User: How does an antibody grip a surface that mixes an acidic loop, scattered lysines and hydrophobic patches? The target is a bacterial methionine–tRNA ligase, possibly just one domain, and the binder is an Fv.

Target: MISMIRELIEKNYIQCQNFDKLDMRVGQIIEAEKVEKSNKLLKIQVDLGFEKKQIVSCIAKSVRPQKLIGKKVIVVANLKPAKLMGIESQGMILACGEQDDDLEIPFIKDKEIGSIVS

Starting heavy (HC) and light (LC) variable domains: VH: EVQLVESGGGLVKPGGSLRLSCAASGFTFSTKSMNWVRQAPGKGLEWVGRIKRKKKGYPTDYAAPVKGRFTISRDDSKNTLYLQMNSLKSEDTAVYYCTTYRLIFYFIFKPFYWGQGTLVTVSS VL: QSVLTQPPSVSGAPGQRVTISCTGSSSNIGDDDQVYWYQQLPGTAPKLIIYGNDELPSGVPDRFSASKSGPSASLAITGLQAEDEADYYCQSTDIDDDDRMVFGTGTKVTVL

Predicted starting complex, target first:
């Protein structure tokens, strides 16, 4: 009983060492376009300074691609590449929200491309 | 974790009324659409209706067999979904489930979650 | 009302592979639509075993797999075991309302 109540309150905590596994960087969006035959996906080219990455993101219903060009975003840079609708995604751009048509993207204003996010 | 608990099922005579509840926890209820799904004994799964979230103005839609007899509502302050069933028929005998979803893996995937169900029996 | 078509039953011996088809009408399973699969044991709620066309929830054995090709989807069970005997349902969402669930007709899997 007490153990179950503690689980409900404390949730699935992780250790700081697990958070340190993420490589999060400031990236600048240099290209963004809708994925053909998809209402949900954008194909995005992101400059991290030390490399460029293609990212496929499920933000198309929330953000027009033209609004992203030149913006600095938080990128999870060390995700295992995956294919989404046949297009390789080499990372993730952080977004916030509870619905795919009502997402907000945290932007970085004044930090250099490639800066560590922690 | 998403938790959904249906209640309010029971035995009712044809023509009667019954109100089902679905208590929700473990997610932000007000930002999710909710579904009712039923399964008659020995039969398949049948969508009953859905109510969209607050930001969409709570629009409802219903399967043809229940339109005009059933009303879906929700109370976001109580994290509760409701199904008001009027003019019940023997064909409405079923286990009733509420379902919802979470967006996971960076909003790409939308797995659905189900309650345990509540049995409604419409019999003379 | 829209419904996805499944065979009423399939069967296999233990250790064999069985497949279950799921076919929408001309517009029920579009390119952006995701297909779900449920396993239902007698007297229980449906259990989600596939989401996102081919993704397995935690705890679902990898002998379950699925695919989608155009308006059709398929569930495969390899290494068939006695506990796999159940009813299986595919599910999509409506092409115009992705909150509205559309269910398959259901398939009974029998282990010989």
């Amino acid at each position: 009983m007490i153990s179950m109540i503690r689980e409900l309150i404390e949730k699935n905590y992780i250790q700081c060492q697990n958070f340190d596994k993420l490589d999060m960087r400031v990236g600048q969006i240099i290209e963004a376009e809708k994925v053909e035959k998809s209402n949900k996906l954008l194909k995005i080219q992101v400059d991290l300074g030390f490399e460029k990455k293609q990212i496929v993101s499920c933000i198309a219903k929330s953000v027009r691609p033209q609004k992203l060009i030149g913006k600095k975003v938080i990128v999870v840079a060390n995700l295992k590449p995956a294919k989404l609708m046949g297009i390789e995604s080499q990372g993730m751009i952080l977004a916030c929200g509870e619905q795919d048509d009502d997402l907000e993207i945290p932007f970085i204003k004044d930090k250099e491309i490639g800066s560590i996010v922690s | 974790e998403v938790q959904l608990v249906e209640s309010g099922g029971g035995l009712v005579k044809p023509g009667g009324s019954l109100r089902l509840s679905c208590a929700a926890s473990g997610f932000t209820f007000s930002t999710k659409s909710m579904n009712w799904v039923r399964q008659a004994p020995g039969k398949g799964l049948e969508w009953v209706g859905r109510i969209k979230r607050k930001k969409k103005g709570y629009p409802t839609d219903y399967a043809a067999p229940v339109k005009g007899r059933f009303t879906i509502s929700r109370d976001d302050s109580k994290n509760t979904l409701y199904l008001q069933m009027n003019s019940l028929k023997s064909e409405d005998t079923a286990v009733y489930y509420c379902t919802t979803y979470r967006l996971i893996f960076y909003f790409i995937f939308k797995p659905f979650y189900w309650g345990q169900g509540t049995l409604v029996t419409v019999s003379s | 009302q829209s419904v996805l078509t499944q065979p009423p039953s399939v069967s296999g011996a233990p250790g064999q592979r069985v497949t279950i088809s799921c076919t929408g009408s001309s517009s029920n399973i579009g390119d952006d639509d995701q297909v779900y699969w449920y396993q239902q044991l007698p007297g229980t709620a449906p259990k989600l075993i596939i989401y996102g066309n081919d993704e397995l929830p935690s705890g679902v054995p990898d002998r379950f797999s699925a695919s989608k090709s155009g308006p059709s989807a398929s569930l495969a069970i390899t290494g068939l075991q006695a506990e796999d005997e159940a009813d299986y349902y595919c599910q999509s969402t409506d092409i115009d309302d992705d909150d509205r669930m559309v269910f398959g007709t259901g398939t009974k899997v029998t282990v010989l």

Advisor: Charges need partners, while hydrophobic side chains need cover. All structures and binding changes here come from a model's assessment of predicted interfaces, not from measurement. Numbering is sequential along each chain. Residues marked HC or LC are the antibody's, and the rest are the target's. Each step is compared with the parent sequence, the best design so far.

User: The first step pairs HC Lys56→His with LC Asp31→Glu. The lysine forms a salt bridge with Asp101, and the aspartate grazes Lys37. What happens?

Advisor: Computed binding goes down, and no reliable pose emerges. Mostly neutral histidine probably replaces the salt bridge poorly, though either mutation could be responsible.

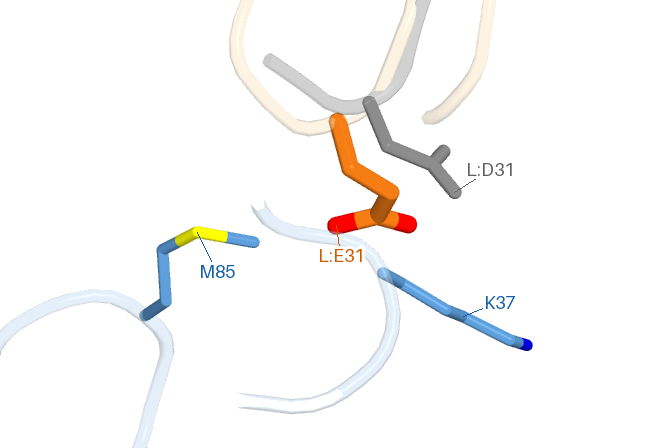
LC Asp31→Glu near Lys37 and Met85, with the old side chain gray, the new one orange and target residues blue. These views use one predicted model apiece and draw its polar contacts as dashes; a bond that most other predictions lack is treated as absent in the text.

User: What about LC Asp32→Thr in CDR-L1? The aspartate rests against Ser38 and hydrogen-bonds to it and to the Asn39 backbone.

Advisor: It is inferior by the score, and the model cannot place the antibody confidently. That loop may need a carboxylate to accept its hydrogen bonds.

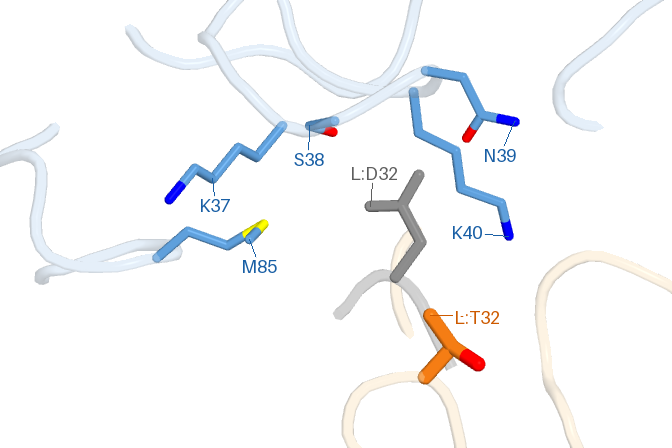
LC Asp32→Thr beside Ser38, Asn39 and Lys40.

User: HC Tyr101, in CDR-H3, hydrogen-bonds to Gln99. How does HC Tyr101→Arg fare?

Advisor: It is predicted to be deleterious, leaving the pose uncertain. Despite the acidic surroundings, positive charge apparently cannot replace the tyrosine's fit.

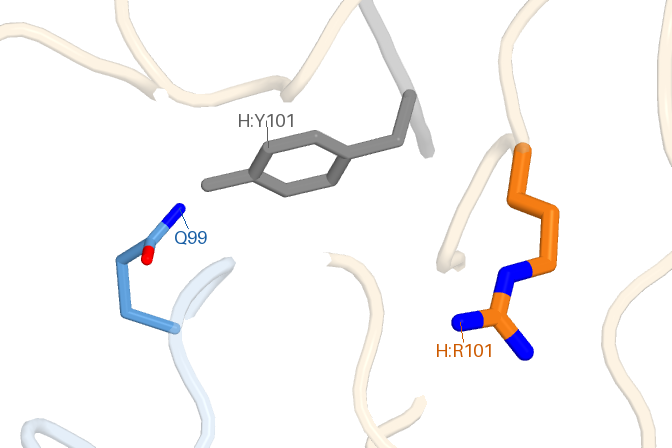
HC Tyr101→Arg with Gln99.

User: Next come HC Phe105→Gly, HC Tyr106→Arg and HC Ile108→Arg. The phenylalanine has no stable contact, the tyrosine lies on Met92, and the isoleucine on Cys58 and Leu84.

Advisor: Computed binding goes up, making this the parent sequence. The pose shifts. HC Arg106 lies along Leu79, Ala82 and Met92 and hydrogen-bonds to the backbone of Lys80, Ser89 and Gly91. HC Arg108 meets Ala95, and HC Gly105 brushes Met92. The backbone bonds plausibly help, but the three mutations share the credit.

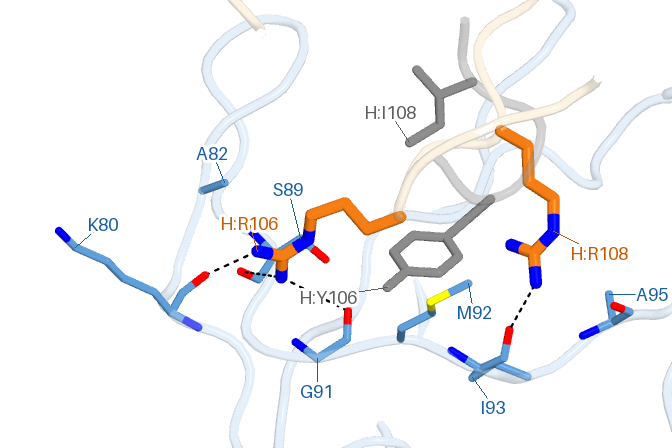
HC Tyr106→Arg and HC Ile108→Arg among Lys80, Ser89, Gly91, Met92 and Ala95.

User: And HC Thr31→Gly with HC Arg102→Phe? The threonine hydrogen-bonds to Glu98 and, through its backbone, Gln99. The arginine has no lasting partner.

Advisor: The pair is predicted to be beneficial and is carried forward. HC Gly31 only skims those residues, but HC Phe102 and HC Val2 now cover Ile9 on the target's helix. Burying that hydrophobic surface may outweigh the lost bonds.

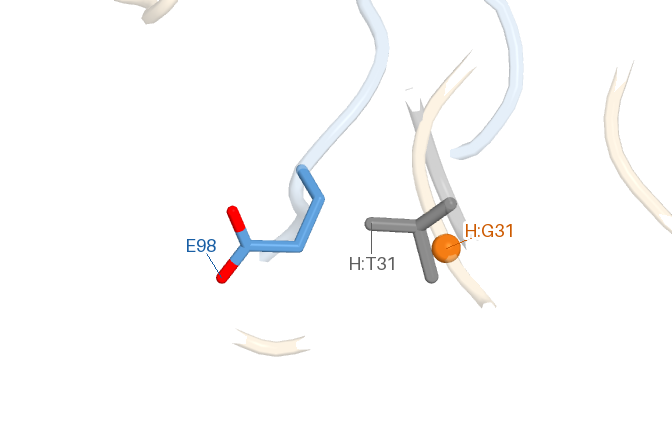
HC Thr31→Gly near Glu98.

User: HC Thr28, in CDR-H1, scarcely reaches Glu98. What does HC Thr28→Ile do?

Advisor: It is superior by the score and joins the parent sequence. The larger isoleucine packs against Glu98, probably using the glutamate's methylene groups, and HC Ser33 gains a hydrogen bond to Gln99.

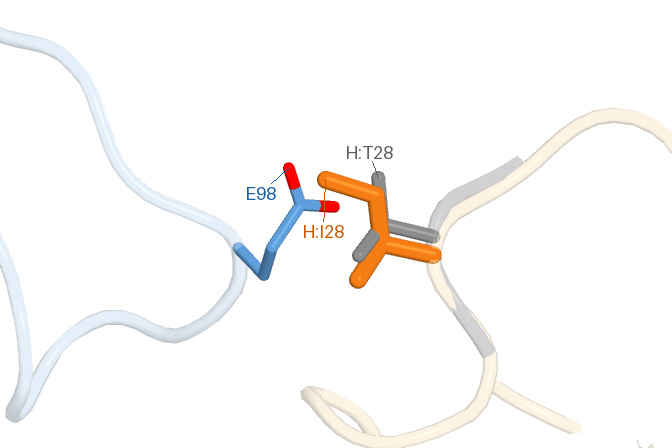
HC Thr28→Ile beside Glu98.

User: LC Asp99, in CDR-L3, hydrogen-bonds to the target's Gln99. What about LC Asp99→Asn?

Advisor: Computed binding goes down sharply. The asparagine bonds to Asp100 instead, and CDR-H1 loses contacts with Glu98 and Gln99. Adding a hydrogen-bond donor seems to change how the whole acidic loop is held.

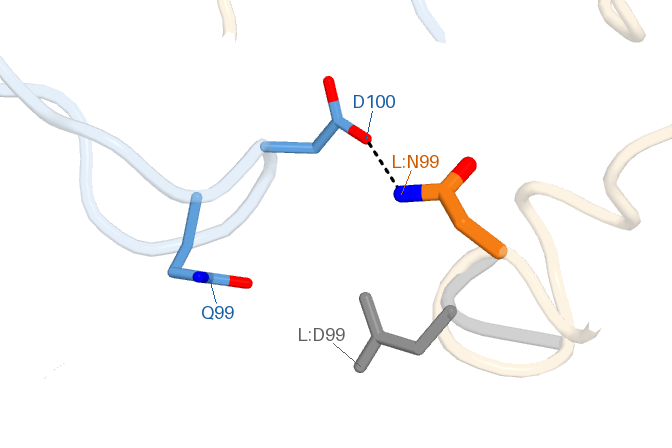
LC Asp99→Asn with Gln99 and Asp100.

User: And LC Asp98→Asn? This aspartate forms a salt bridge with Lys61 but sits near the like-charged Asp100.

Advisor: The variant is less likely to bind, by the model. The asparagine hardly meets Lys61, and HC Val2 loses contacts with the helix. The salt bridge appears worth more than the repulsion costs.

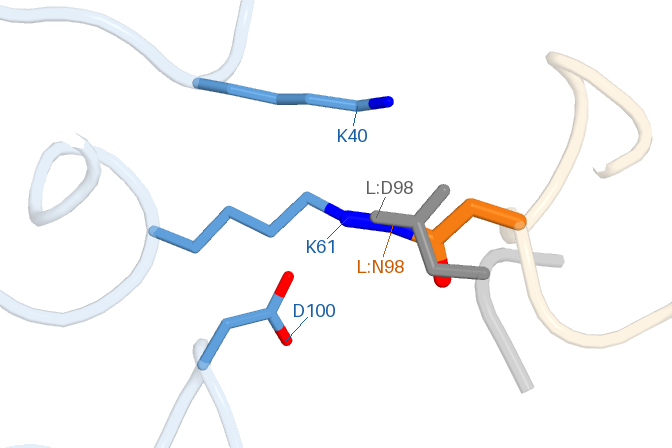
LC Asp98→Asn among Lys40, Lys61 and Asp100.

User: HC Lys54→Glu reverses a charge in CDR-H2 that has no steady partner. What follows?

Advisor: It is predicted to be roughly neutral, so the parent sequence stays. The glutamate finds no partner either, which probably explains the tolerance.

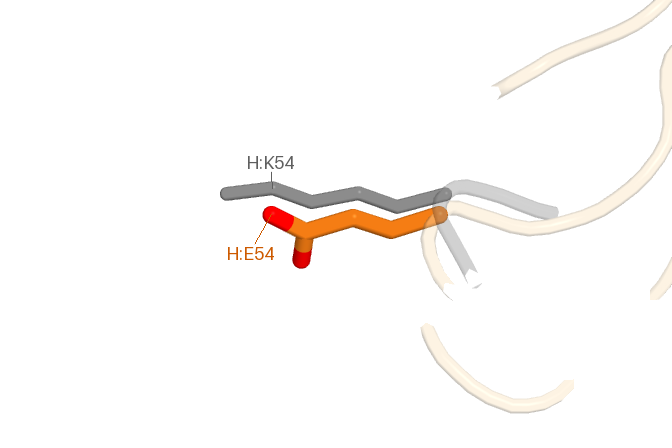
HC Lys54→Glu, with no target residue near enough to show.

User: What about HC Ser33→Val with LC Asp99→Tyr? Both original residues hydrogen-bond to Gln99.

Advisor: The pair is far inferior by the score. The valine only grazes Gln99, while the tyrosine packs against and bonds to Asp100. That echoes the asparagine's switch of partner, so losing LC Asp99 may explain much of the drop.

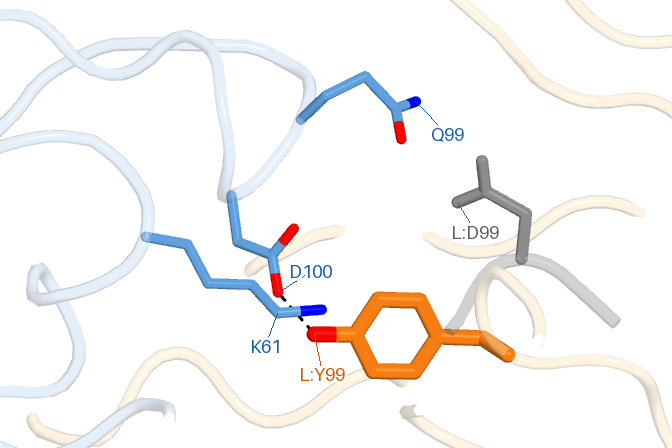
LC Asp99→Tyr near Lys61, Gln99 and Asp100.

User: Now HC Arg106→Leu, HC Tyr113→Glu, LC Asp32→Gln and LC Tyr51→Phe together. The arginine holds the backbone of Lys80, Ser89 and Gly91. HC Tyr113 covers Ile5, Arg6 and Ile9, LC Asp32 grips Ser38 through Lys40, and LC Tyr51 touches Leu8.

Advisor: This is predicted to be strongly deleterious, with no dependable pose. Blame cannot be assigned, though replacing LC Asp32 is unfavorable even alone, and glutamate seems ill suited to covering isoleucines.

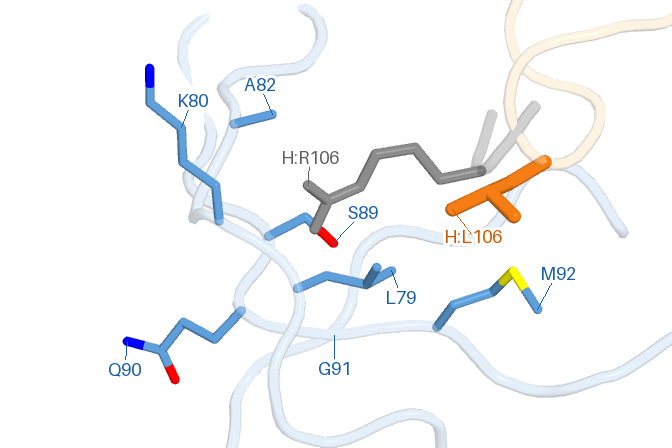
HC Arg106→Leu among Leu79, Lys80, Ala82, Ser89 and Gly91.

User: What of the reversion HC Arg106→Tyr alone? Besides its backbone bonds, the arginine lies against Leu79 and Ala82.

Advisor: Computed binding goes down. The tyrosine packs on Leu84 and Met92 and bonds to Ser89 and the backbone of Val56 and Gly91, but CDR-H1 loses contacts with the acidic loop. A rigid ring may seat less easily here than a flexible chain.

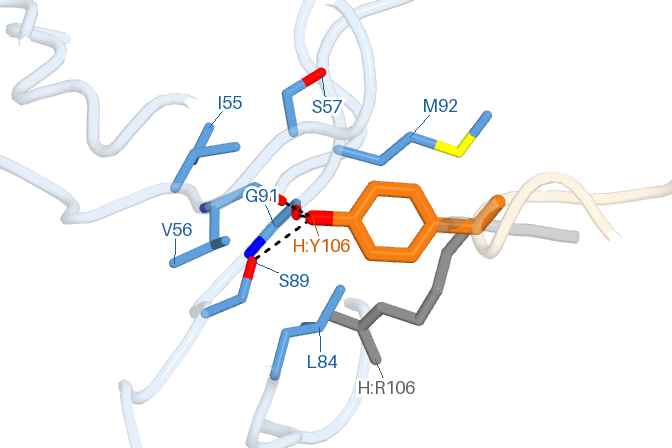
HC Arg106→Tyr among Val56, Leu84, Ser89, Gly91 and Met92.

User: And HC Arg53→Thr with HC Phe107→Leu? The arginine pairs with Asp101, and the phenylalanine sits against Ala82, Leu84 and Ser89.

Advisor: That design is much less likely to bind, by the model. The threonine has no stable contact, and the leucine lies on Cys58 instead. Losing the salt bridge, the aromatic packing or both could account for it.

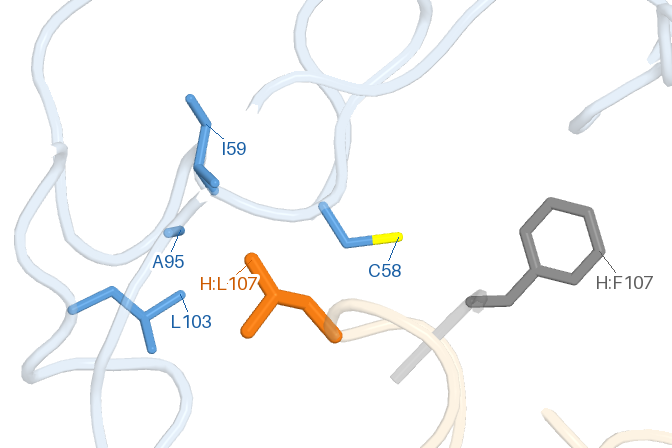
HC Phe107→Leu near Cys58, Ile59, Ala95 and Leu103, with the old binder overlaid on the new pose.

User: How about HC Ser33→Ala, HC Arg106→Gln, HC Tyr113→Leu and LC Gln34→Glu? The serine bonds to Gln99 through both side chain and backbone, the arginine bonds to target backbone, the tyrosine covers the helix, and the glutamine has no steady contact.

Advisor: The combination is superior by the score and is kept. HC Ala33 retains the backbone bond, HC Gln106 lies on Leu79 and Met92, HC Leu113 touches Ile5, and LC Glu34 remains unpartnered. HC Leu103 gains packing on Glu98, and HC Phe109 on Leu84. With several hydrogen bonds gone, the contacts do not clearly explain the gain, but arginine is evidently dispensable at HC position 106 in this combination.

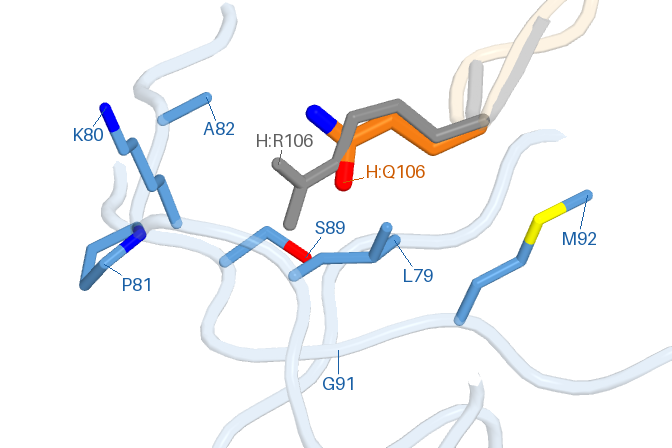
HC Arg106→Gln near Leu79, Ala82 and Met92.

User: Which design is best overall, and what does this target want?

Advisor: This last one, which has a confidently modelled interface and is far superior to the start by the score: VH: EVQLVESGGGLVKPGGSLRLSCAASGFIFSGKAMNWVRQAPGKGLEWVGRIKRKKKGYPTDYAAPVKGRFTISRDDSKNTLYLQMNSLKSEDTAVYYCTTYFLIGQFRFKPFLWGQGTLVTVSS VL: QSVLTQPPSVSGAPGQRVTISCTGSSSNIGDDDEVYWYQQLPGTAPKLIIYGNDELPSGVPDRFSASKSGPSASLAITGLQAEDEADYYCQSTDIDDDDRMVFGTGTKVTVL

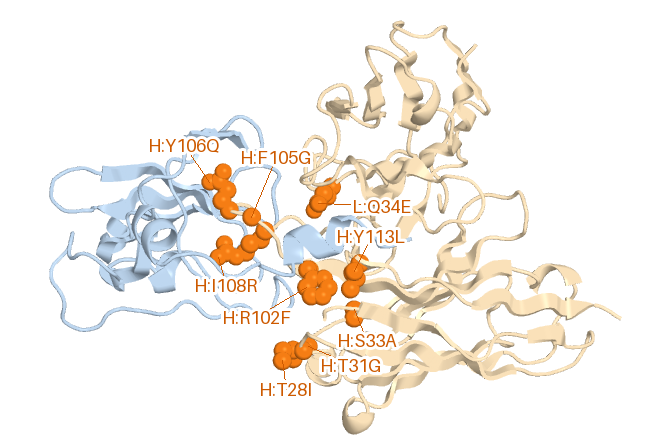
The final complex, with the target pale blue, the binder pale orange and side chains that differ from the start as orange spheres.

The predictions favor positive charges at HC Arg53, HC Lys55 and HC Lys56 facing Asp101 and Asp102, with HC Ile28 against Glu98 and HC Tyr101 against Gln99. They favor carboxylates at LC Asp32 for the Ser38 loop, LC Asp98 for Lys40 and Lys61, and LC Asp99 for Gln99.

The helix appears to suit hydrophobic cover from HC Phe102 and HC Leu113, as Leu84 suits HC Phe107, while HC position 106 does best with a flexible polar chain. These preferences rest largely on grouped mutations and are less certain.

By the model, the changes to avoid are neutralizing those three light-chain aspartates, even with look-alike asparagine at LC positions 98 and 99, and trading HC Tyr101 for arginine merely because the nearby loop is acidic.